# A Minibinder for a Nudix Hydrolase Domain-Containing Protein: Changes at the Interface

The target is a Nudix hydrolase domain-containing protein from Patescibacteria group.

Target sequence: MKFKRLPFKEFMEIYRKVPRAAVDVIVVSKKGFLLTKRAIPPFKGMWHIPGGTILFMESVKHAINRITKEELGIKLKDIKHLGVIEYLNDEDRHTVSNSYLATIRSGKLRGSEQGKEIKFFKKTPQKFISEQKRFINKYLHVIEDYLS

Starting binder, the first template: MEDLENPRMRAAFALLMLYFWEYGIPDPGALTDEVMDVVDDFLEERGFNEEERERVKEAIRRQVRRS

The predicted pose of the binder on its target:
Amino acid sequence: MKFKRLPFKEFMEIYRKVPRAAVDVIVVSKKGFLLTKRAIPPFKGMWHIPGGTILFMESVKHAINRITKEELGIKLKDIKHLGVIEYLNDEDRHTVSNSYLATIRSGKLRGSEQGKEIKFFKKTPQKFISEQKRFINKYLHVIEDYLS
Amino acid sequence: MEDLENPRMRAAFALLMLYFWEYGIPDPGALTDEVMDVVDDFLEERGFNEEERERVKEAIRRQVRRS
Repeated sequence: MKFKRLPFKEFMEIYRKVPRAAVDVIVVSKKGFLLTKRAIPPFKGMWHIPGGTILFMESVKHAINRITKEELGIKLKDIKHLGVIEYLNDEDRHTVSNSYLATIRSGKLRGSEQGKEIKFFKKTPQKFISEQKRFINKYLHVIEDYLS
Repeated sequence: MEDLENPRMRAAFALLMLYFWEYGIPDPGALTDEVMDVVDDFLEERGFNEEERERVKEAIRRQVRRS
């Protein structure tokens, strides 16, 4: 199945005026939860949860797998919905992101060109995107128990 | 920011880089003429003159190229 990516012009026209549906994927291991570090703007030098836009007619499961492969080079298992992260603090930008827990099924874990540095954390780092930091802290015990 | 002295230019640059991240532009080849025309229109809408728009666009190209 092929999913249509909007031309950038239409993306800009639409998502400056309506909420964008997205996913964030929290990959968990015995070392904690996985974050990637931004190598370029926005948020250069800050840690973040891998995520991205759900494409038109794309299932959540397909989006999770596509984004994880692109960002981390891995396949997932044990995928579980955890909650919603809202991003409301930027001009002309509104995102509603469904956050998922998952573990690694296979693949060689690596960063992407725009977020090469990756690391597992047991606690949220100081340089972390604030909406995501708040969300992880709220659900930290759930995240820790997921592997128990 | 990429040597952008004007706070308004830096804010516009940051917002555009955020849109690129959300859209999923992963490499320099994705910054086609069509995409950069959209960027130019966005900047013009926000009141930037031609010199300012070119400086912001150049900063974007430089940042994406480094990735």

The structures and the binding outcomes below are both computed, from predicted complexes, and none has been measured.

1. With W21D and E22F in place, predicted binding stays about level, so the template is kept. Both positions are on the binder's helix 1. Trp21 packs on target Arg38, Pro42, Phe43, His48 and Ile129; Asp21 has only a salt bridge with Arg38. Glu22 has salt bridges with target Arg20 and Arg93, whereas Phe22 packs on both and on Phe11. The backbone hydrogen bond from position 22 to Thr53 survives. Perhaps the acid gained at 21 offsets the one lost at 22.

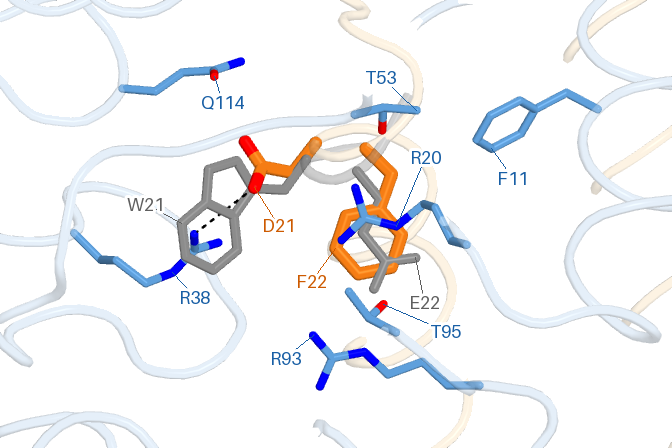
Close-up of W21D and E22F with target residues Phe11, Arg20, Arg38, Thr53 and Arg93; old side chains are gray, new ones orange and the target's blue. In every panel, a dashed line is a polar contact in that particular model; the description keeps to bonds found in a majority of the models.

2. L16F and Q63L make predicted binding much weaker, and the template stays. In the template, Leu16 (helix 1) makes only slight contact with target Met12, while Gln63 (helix 3) packs on Pro41. The model finds no reliable placement for this variant, so there are no new contacts to compare. The cause stays open, as does each change's share in it.

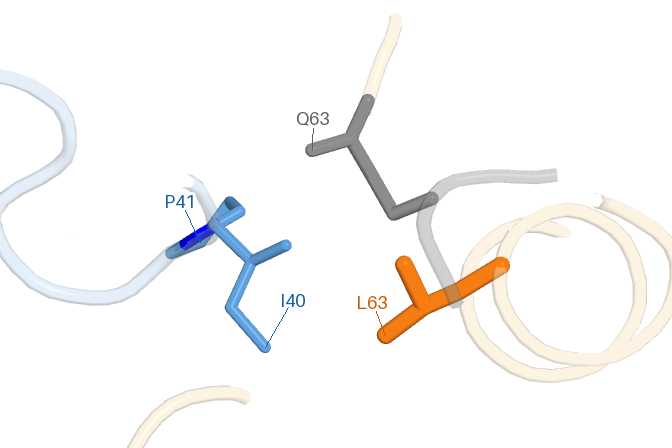
Close-up of Q63L with target residues Ile40 and Pro41.

3. Once I25T and F42L are introduced, the predicted interaction weakens greatly; the template stands. Ile25, in the loop after helix 1, gives a backbone hydrogen bond to target Gln114. Phe42, on helix 2, packs on Met12 and Arg16. Again the binder cannot be placed with confidence. Leucine is still nonpolar but lacks phenylalanine's aromatic ring, which may matter here, though I25T could equally be responsible.

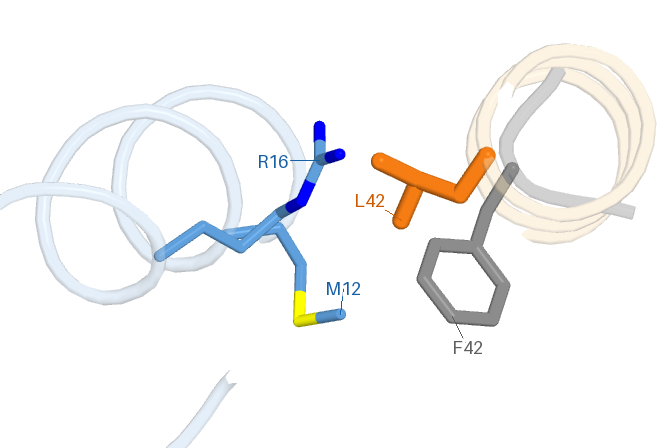
Close-up of F42L with target residues Met12 and Arg16.

4. Variant Y19N with F20W is a predicted regression from the template, which is retained. On helix 1, Tyr19 packs on target Met12, Arg16 and Asp92, and its side chain hydrogen-bonds to the backbone of Asp92. Asn19 packs on Phe11 and Met12 only. Trp20 stays on Phe8, just as Phe20 does, while neighboring Trp21 loses Pro42. Asparagine is smaller and not aromatic, so it probably covers less of this surface.

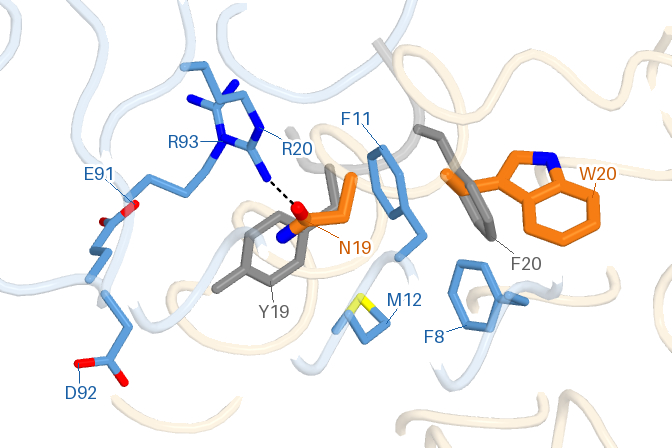
Close-up of Y19N and F20W with target residues Phe8, Phe11, Met12, Asp92 and Arg93.

5. For E22A with S67G, predicted binding is about the same as the template's, and nothing is carried forward. Ala22 gives up Glu22's salt bridges with target Arg20 and Arg93, but packs on Phe11 and Arg20 and keeps the backbone hydrogen bond to Thr53. Ser67, the binder's final residue, only grazes Glu113 and Gln114; Gly67 has no steady contact. Gly24 gains a backbone hydrogen bond to Arg5. The contacts do not fully explain why losing two salt bridges costs so little.

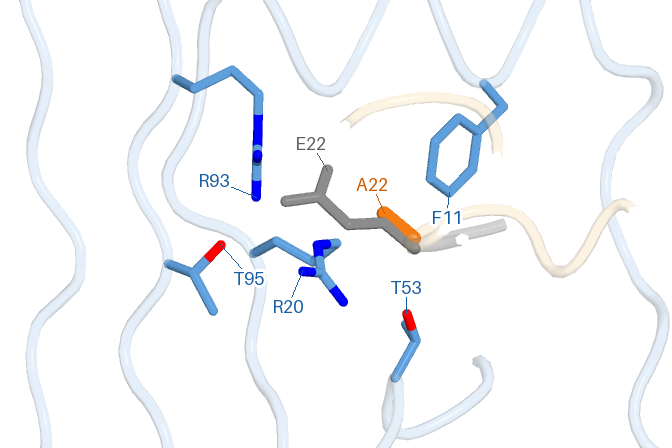
Close-up of E22A with target residues Phe11, Arg20, Thr53, Arg93 and Thr95.

6. With Y23A and V38T in place, predicted binding rises, and both changes enter the template. Tyr23 (helix 1) packs on target Arg5, Leu6, Pro7, Phe8 and Phe11, with side-chain hydrogen bonds to the backbone of Leu6 and Phe8 and a backbone hydrogen bond to Arg5. Ala23 keeps only Phe8 and Phe11. On helix 2, Thr38 holds Phe8 and Met12 but not Lys9. Tyr19 now reaches Phe8 and Glu22 reaches Phe11; the smaller alanine may leave them room.

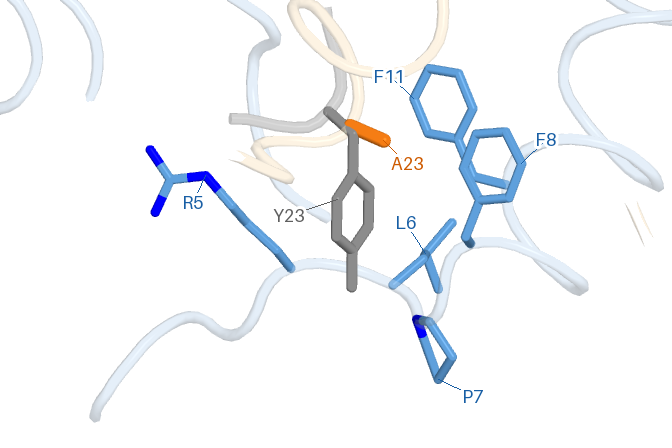
Close-up of Y23A with target residues Arg5, Leu6, Pro7, Phe8 and Phe11.

7. Y19H and E22D make predicted binding stronger, and this variant becomes the template. His19 packs on target Phe8, Met12 and Arg93, as Tyr19 does, and hydrogen-bonds to Asp92 in place of the backbone of Glu91 and Asp92. Asp22 keeps the salt bridges with Arg20 and Arg93 and the backbone hydrogen bond to Thr53. Nearby, Leu18 gains Phe43, Trp21 gains Ile129 and Thr38 gains Lys9. Both replacements are smaller yet keep the main polar contacts, a plausible reason for the gain.

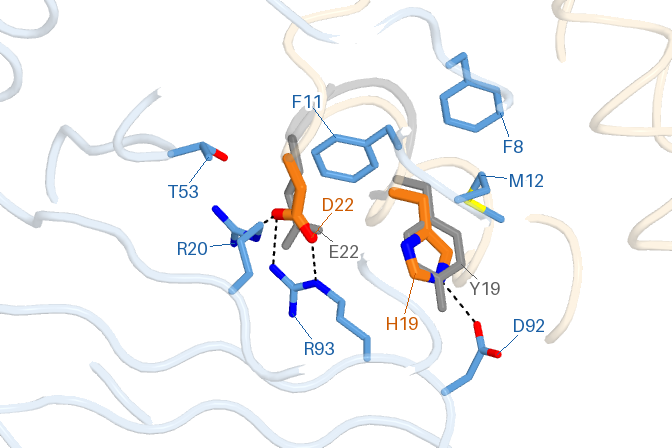
Close-up of Y19H and E22D with target residues Phe8, Met12, Arg20, Asp92 and Arg93.

8. Once H19E and A23Q are introduced, the predicted interaction weakens, so the template is unchanged. Glu19 forms salt bridges with target Arg16, Arg20 and Arg93 but loses Phe8 and the hydrogen bond to Asp92. Gln23 adds a side-chain hydrogen bond to the backbone of Leu6 and still packs on Phe8 and Phe11. Elsewhere, Met17 loses Pro41 and Leu18 loses Phe43. One possible reason is that Glu19 carries the same charge as nearby Asp92.

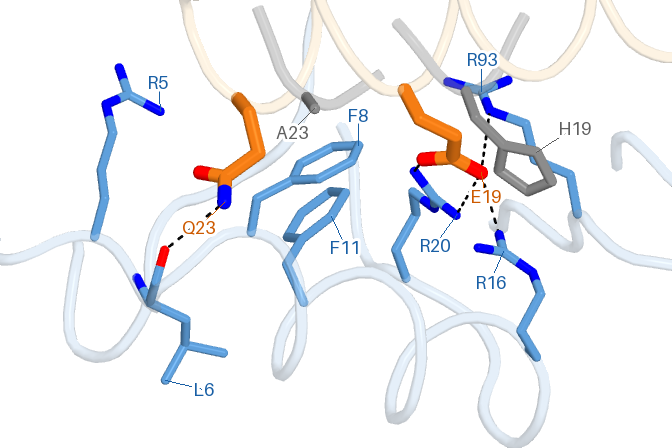
Close-up of H19E and A23Q with target residues Leu6, Phe8, Arg16, Arg20 and Arg93.

9. Variant W21Y with D22Y is a large predicted regression, and the template stays. Tyr21 leaves all of Trp21's partners, Arg38 among them; its side chain hydrogen-bonds to target Glu71 and the backbone of Gly51, and it packs on Gln114. Tyr22 keeps Phe11, Arg20 and the backbone hydrogen bond to Thr53, but no salt bridge. His19 loses Asp92 and Arg93. Perhaps the trouble is that the pair has no acid for the arginines and nothing touching Arg38.

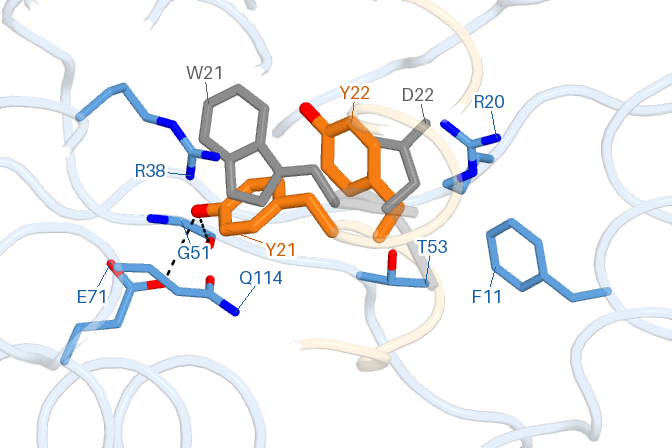
Close-up of W21Y and D22Y with target residues Arg20, Arg38, Gly51, Thr53 and Glu71.

10. For A14N with L15R, predicted binding shows almost no difference from the template, which is kept. Both residues are on helix 1. Ala14 has no steady contact, and Asn14 touches target Pro41 and Pro42 only lightly. Leu15 lies loosely against Asp90, Asp92 and Arg93, while Arg15 forms salt bridges with the two aspartates. Meanwhile Leu18 loses Phe43 and His19 loses Arg93. The new charge pairs may simply be offset by that lost packing.

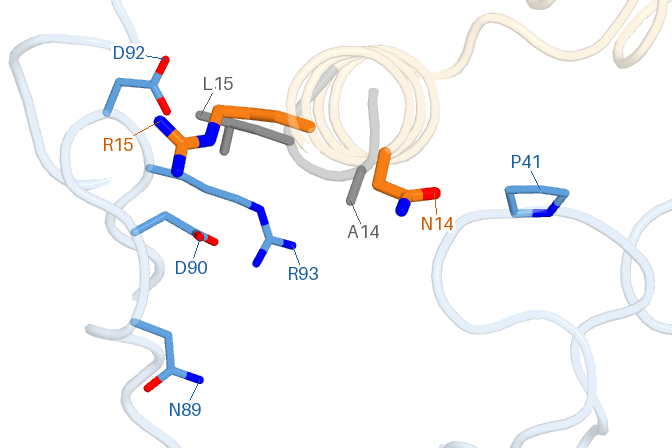
Close-up of A14N and L15R with target residues Pro41, Asn89, Asp90, Asp92 and Arg93.

11. With E34D and E45A in place, predicted binding falls, and the template is retained. On helix 2, Glu34 is only lightly in touch with target Lys9, and Asp34 has no steady contact. Glu45 has a salt bridge with Arg16 that Ala45 cannot form. His19 also loses its hydrogen bond to Asp92, and Trp21 loses Phe43 and Ile129. Removing a negative charge beside an arginine is a likely part of the cost.

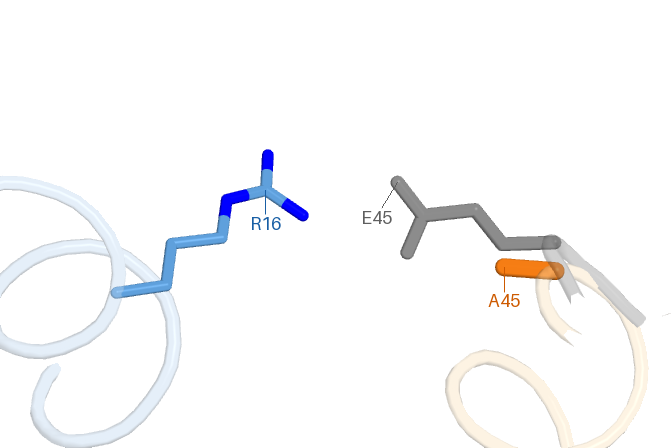
Close-up of E45A with target residue Arg16.

12. F13L and L15F make predicted binding weaker; the template stands. At the start of the helix 1 contacts, Phe13 packs on target Pro41, and Leu13 has no steady contact. Phe15 packs on Arg16 and Asp92, more than Leu15 manages, and Leu18 gains Asp90. However, His19 loses Asp92 and Arg93, and Thr38 loses Met12. Leucine, smaller and without a ring, may be a poorer partner for the proline.

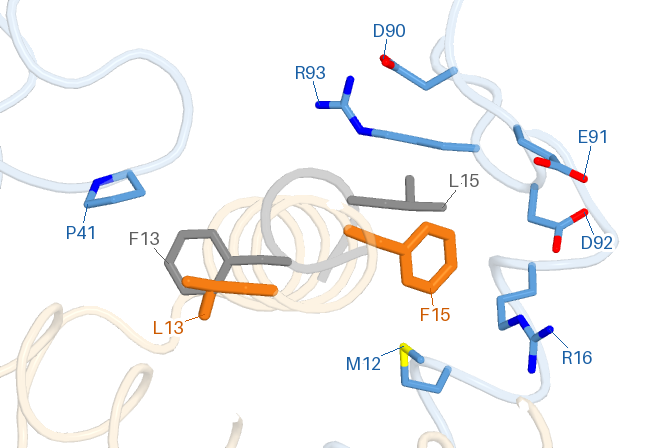
Close-up of F13L and L15F with target residues Arg16, Pro41, Asp90, Asp92 and Arg93.

13. Once L18Y and F42I are introduced, the predicted interaction weakens, and neither change is kept. Leu18 packs on target Pro42, Phe43, Asn89 and Arg93; Tyr18 keeps all but Asn89. Ile42 holds the same Met12 and Arg16 as Phe42. The larger shift is at Trp21, which loses Arg38, Pro42 and Phe43 and gains Gln114. The bulkier tyrosine may disturb this neighbor.

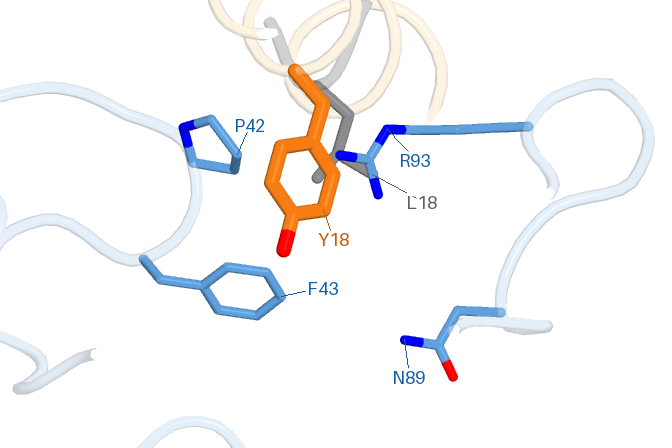
Close-up of L18Y with target residues Pro42, Phe43, Asn89 and Arg93.

14. Variant W21E with D27K is a predicted improvement on the template, and both changes are carried forward. Glu21 replaces Trp21's broad packing with a salt bridge to target Arg38 and packing on Ile40. Position 27, in the loop after helix 1, has no steady target contact as aspartate or as lysine. Ala14 gains Pro42, while Met17 loses Pro41 and Leu18 loses Phe43. An acid facing an arginine is a sensible explanation, though D27K may contribute.

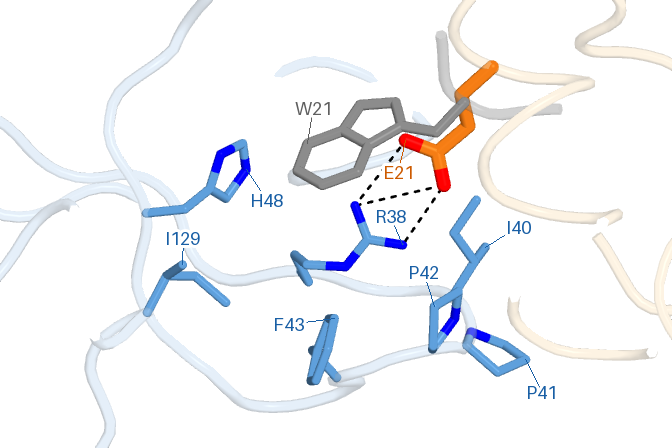
Close-up of W21E with target residues Arg38, Ile40, Pro42, Phe43 and His48.

15. For R46K with Q63E, predicted binding holds about steady relative to the template, which remains in place. On helix 2, Lys46 keeps Arg46's salt bridges with target Glu91 and Asp92, and it also sits near the like-charged Arg16. On helix 3, Glu63 packs on Pro41 as Gln63 does. Lysine and arginine carry the same positive charge, which fits the small effect.

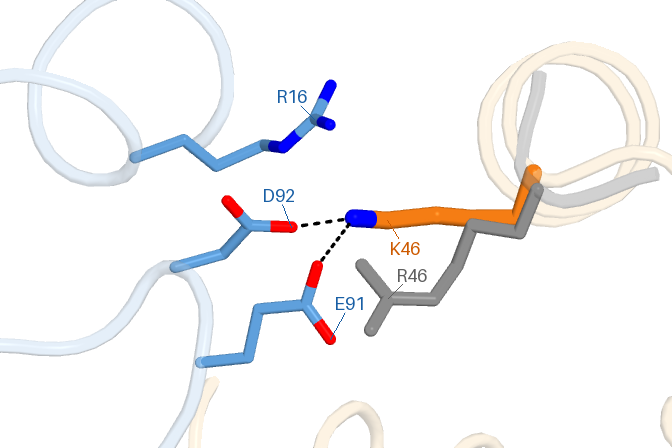
Close-up of R46K with target residues Arg16, Glu91 and Asp92.

16. With L15R and L18G in place, predicted binding falls sharply, and the template stays. Leu15 packs on target Glu91 and Arg93; Arg15 instead has salt bridges with Asp90 and Asp92. Gly18 loses Leu18's packing on Pro42 and Arg93, leaving a backbone hydrogen bond to Arg93. Met17 gains Pro41, but Glu21 loses Ile40. Glycine has no side chain to cover the surface, and the new charge pairs do not appear to compensate.

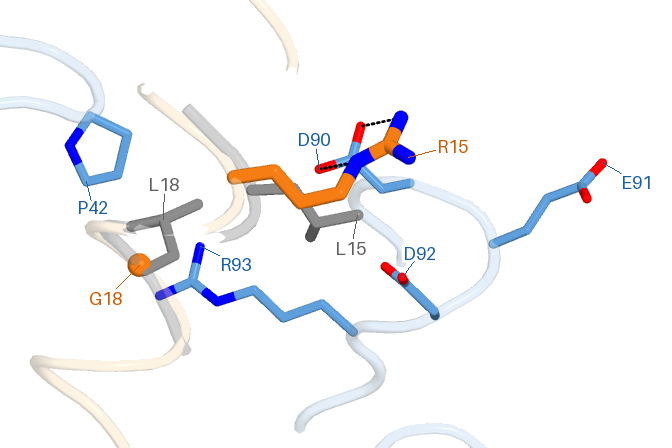
Close-up of L15R and L18G with target residues Pro42, Asp90, Glu91, Asp92 and Arg93.

17. L18G and L31I make predicted binding weaker, so the template is unchanged. Gly18 again swaps packing on target Pro42 and Arg93 for a backbone hydrogen bond to Arg93. Position 31, in a loop, has no steady target contact with either residue. Met17 gains Pro41, while Ala14 loses Pro42 and Glu21 loses Ile40. The missing nonpolar side chain at 18 is the likelier cause, though L31I is not ruled out.

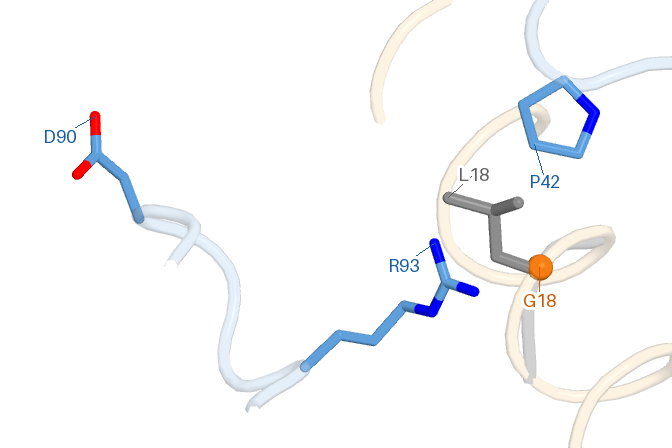
Close-up of L18G with target residues Pro42, Asp90 and Arg93.

18. Once L15R and Q63E are introduced, the predicted interaction weakens, and the template is kept. Arg15 packs on and forms salt bridges with target Asp90 and Asp92, but gives up Leu15's packing on Glu91 and Arg93. Glu63 stays on Pro41. Since Q63E also appears in variant 15 at little cost, suspicion falls on L15R, without proof. Here the added charge pairs seem to be worth less than the nonpolar packing.

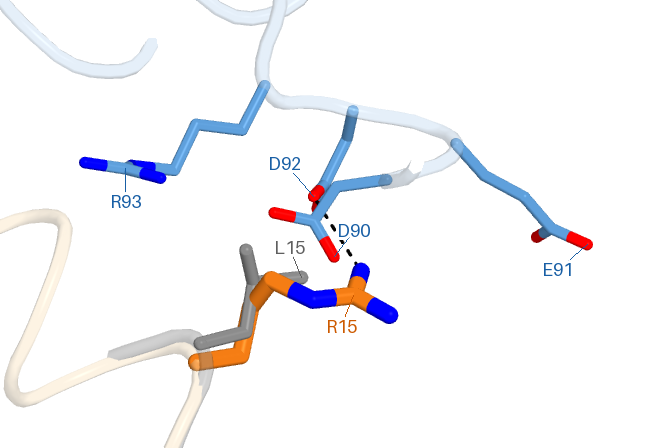
Close-up of L15R with target residues Asp90, Glu91, Asp92 and Arg93.

The best design overall is the template set by variant 14. It carries Y19H, W21E, E22D, Y23A, D27K and V38T, and its predicted binding is far stronger than the starting binder's.

Final sequence: MEDLENPRMRAAFALLMLHFEDAGIPKPGALTDEVMDTVDDFLEERGFNEEERERVKEAIRRQVRRS

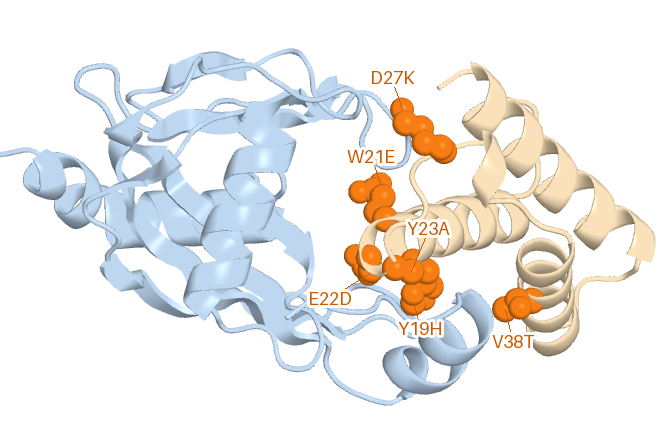
The whole final complex, with the target pale blue, the binder pale orange and the side chains that differ from the start shown as orange spheres.

What does this target want from a binder? The predictions favor a helix 1 that combines nonpolar packing with well-placed acids. Leucine suits 18, against target Pro42 and Arg93: tyrosine and glycine both appear in weaker variants. Leucine also looks safest at 15, where arginine ranges from neutral to much worse despite its salt bridges. Phenylalanine is favored at 13, against Pro41, and at 42 on helix 2, against Met12 and Arg16.

Acids fit beside the target's arginines: glutamate at 21 for Arg38, aspartate at 22 for Arg20 and Arg93, and glutamate at 45 for Arg16. The need at 22 is not absolute, since alanine and phenylalanine there come out about level. A positive charge suits 46, facing Glu91 and Asp92. Histidine works well at 19, and small alanine at 23, beside Phe8 and Phe11.

The predictions advise against paired tyrosines at 21 and 22, glycine at 18, and trading nonpolar packing for charge at 15. Because every variant carries two changes, these lessons about single positions remain provisional.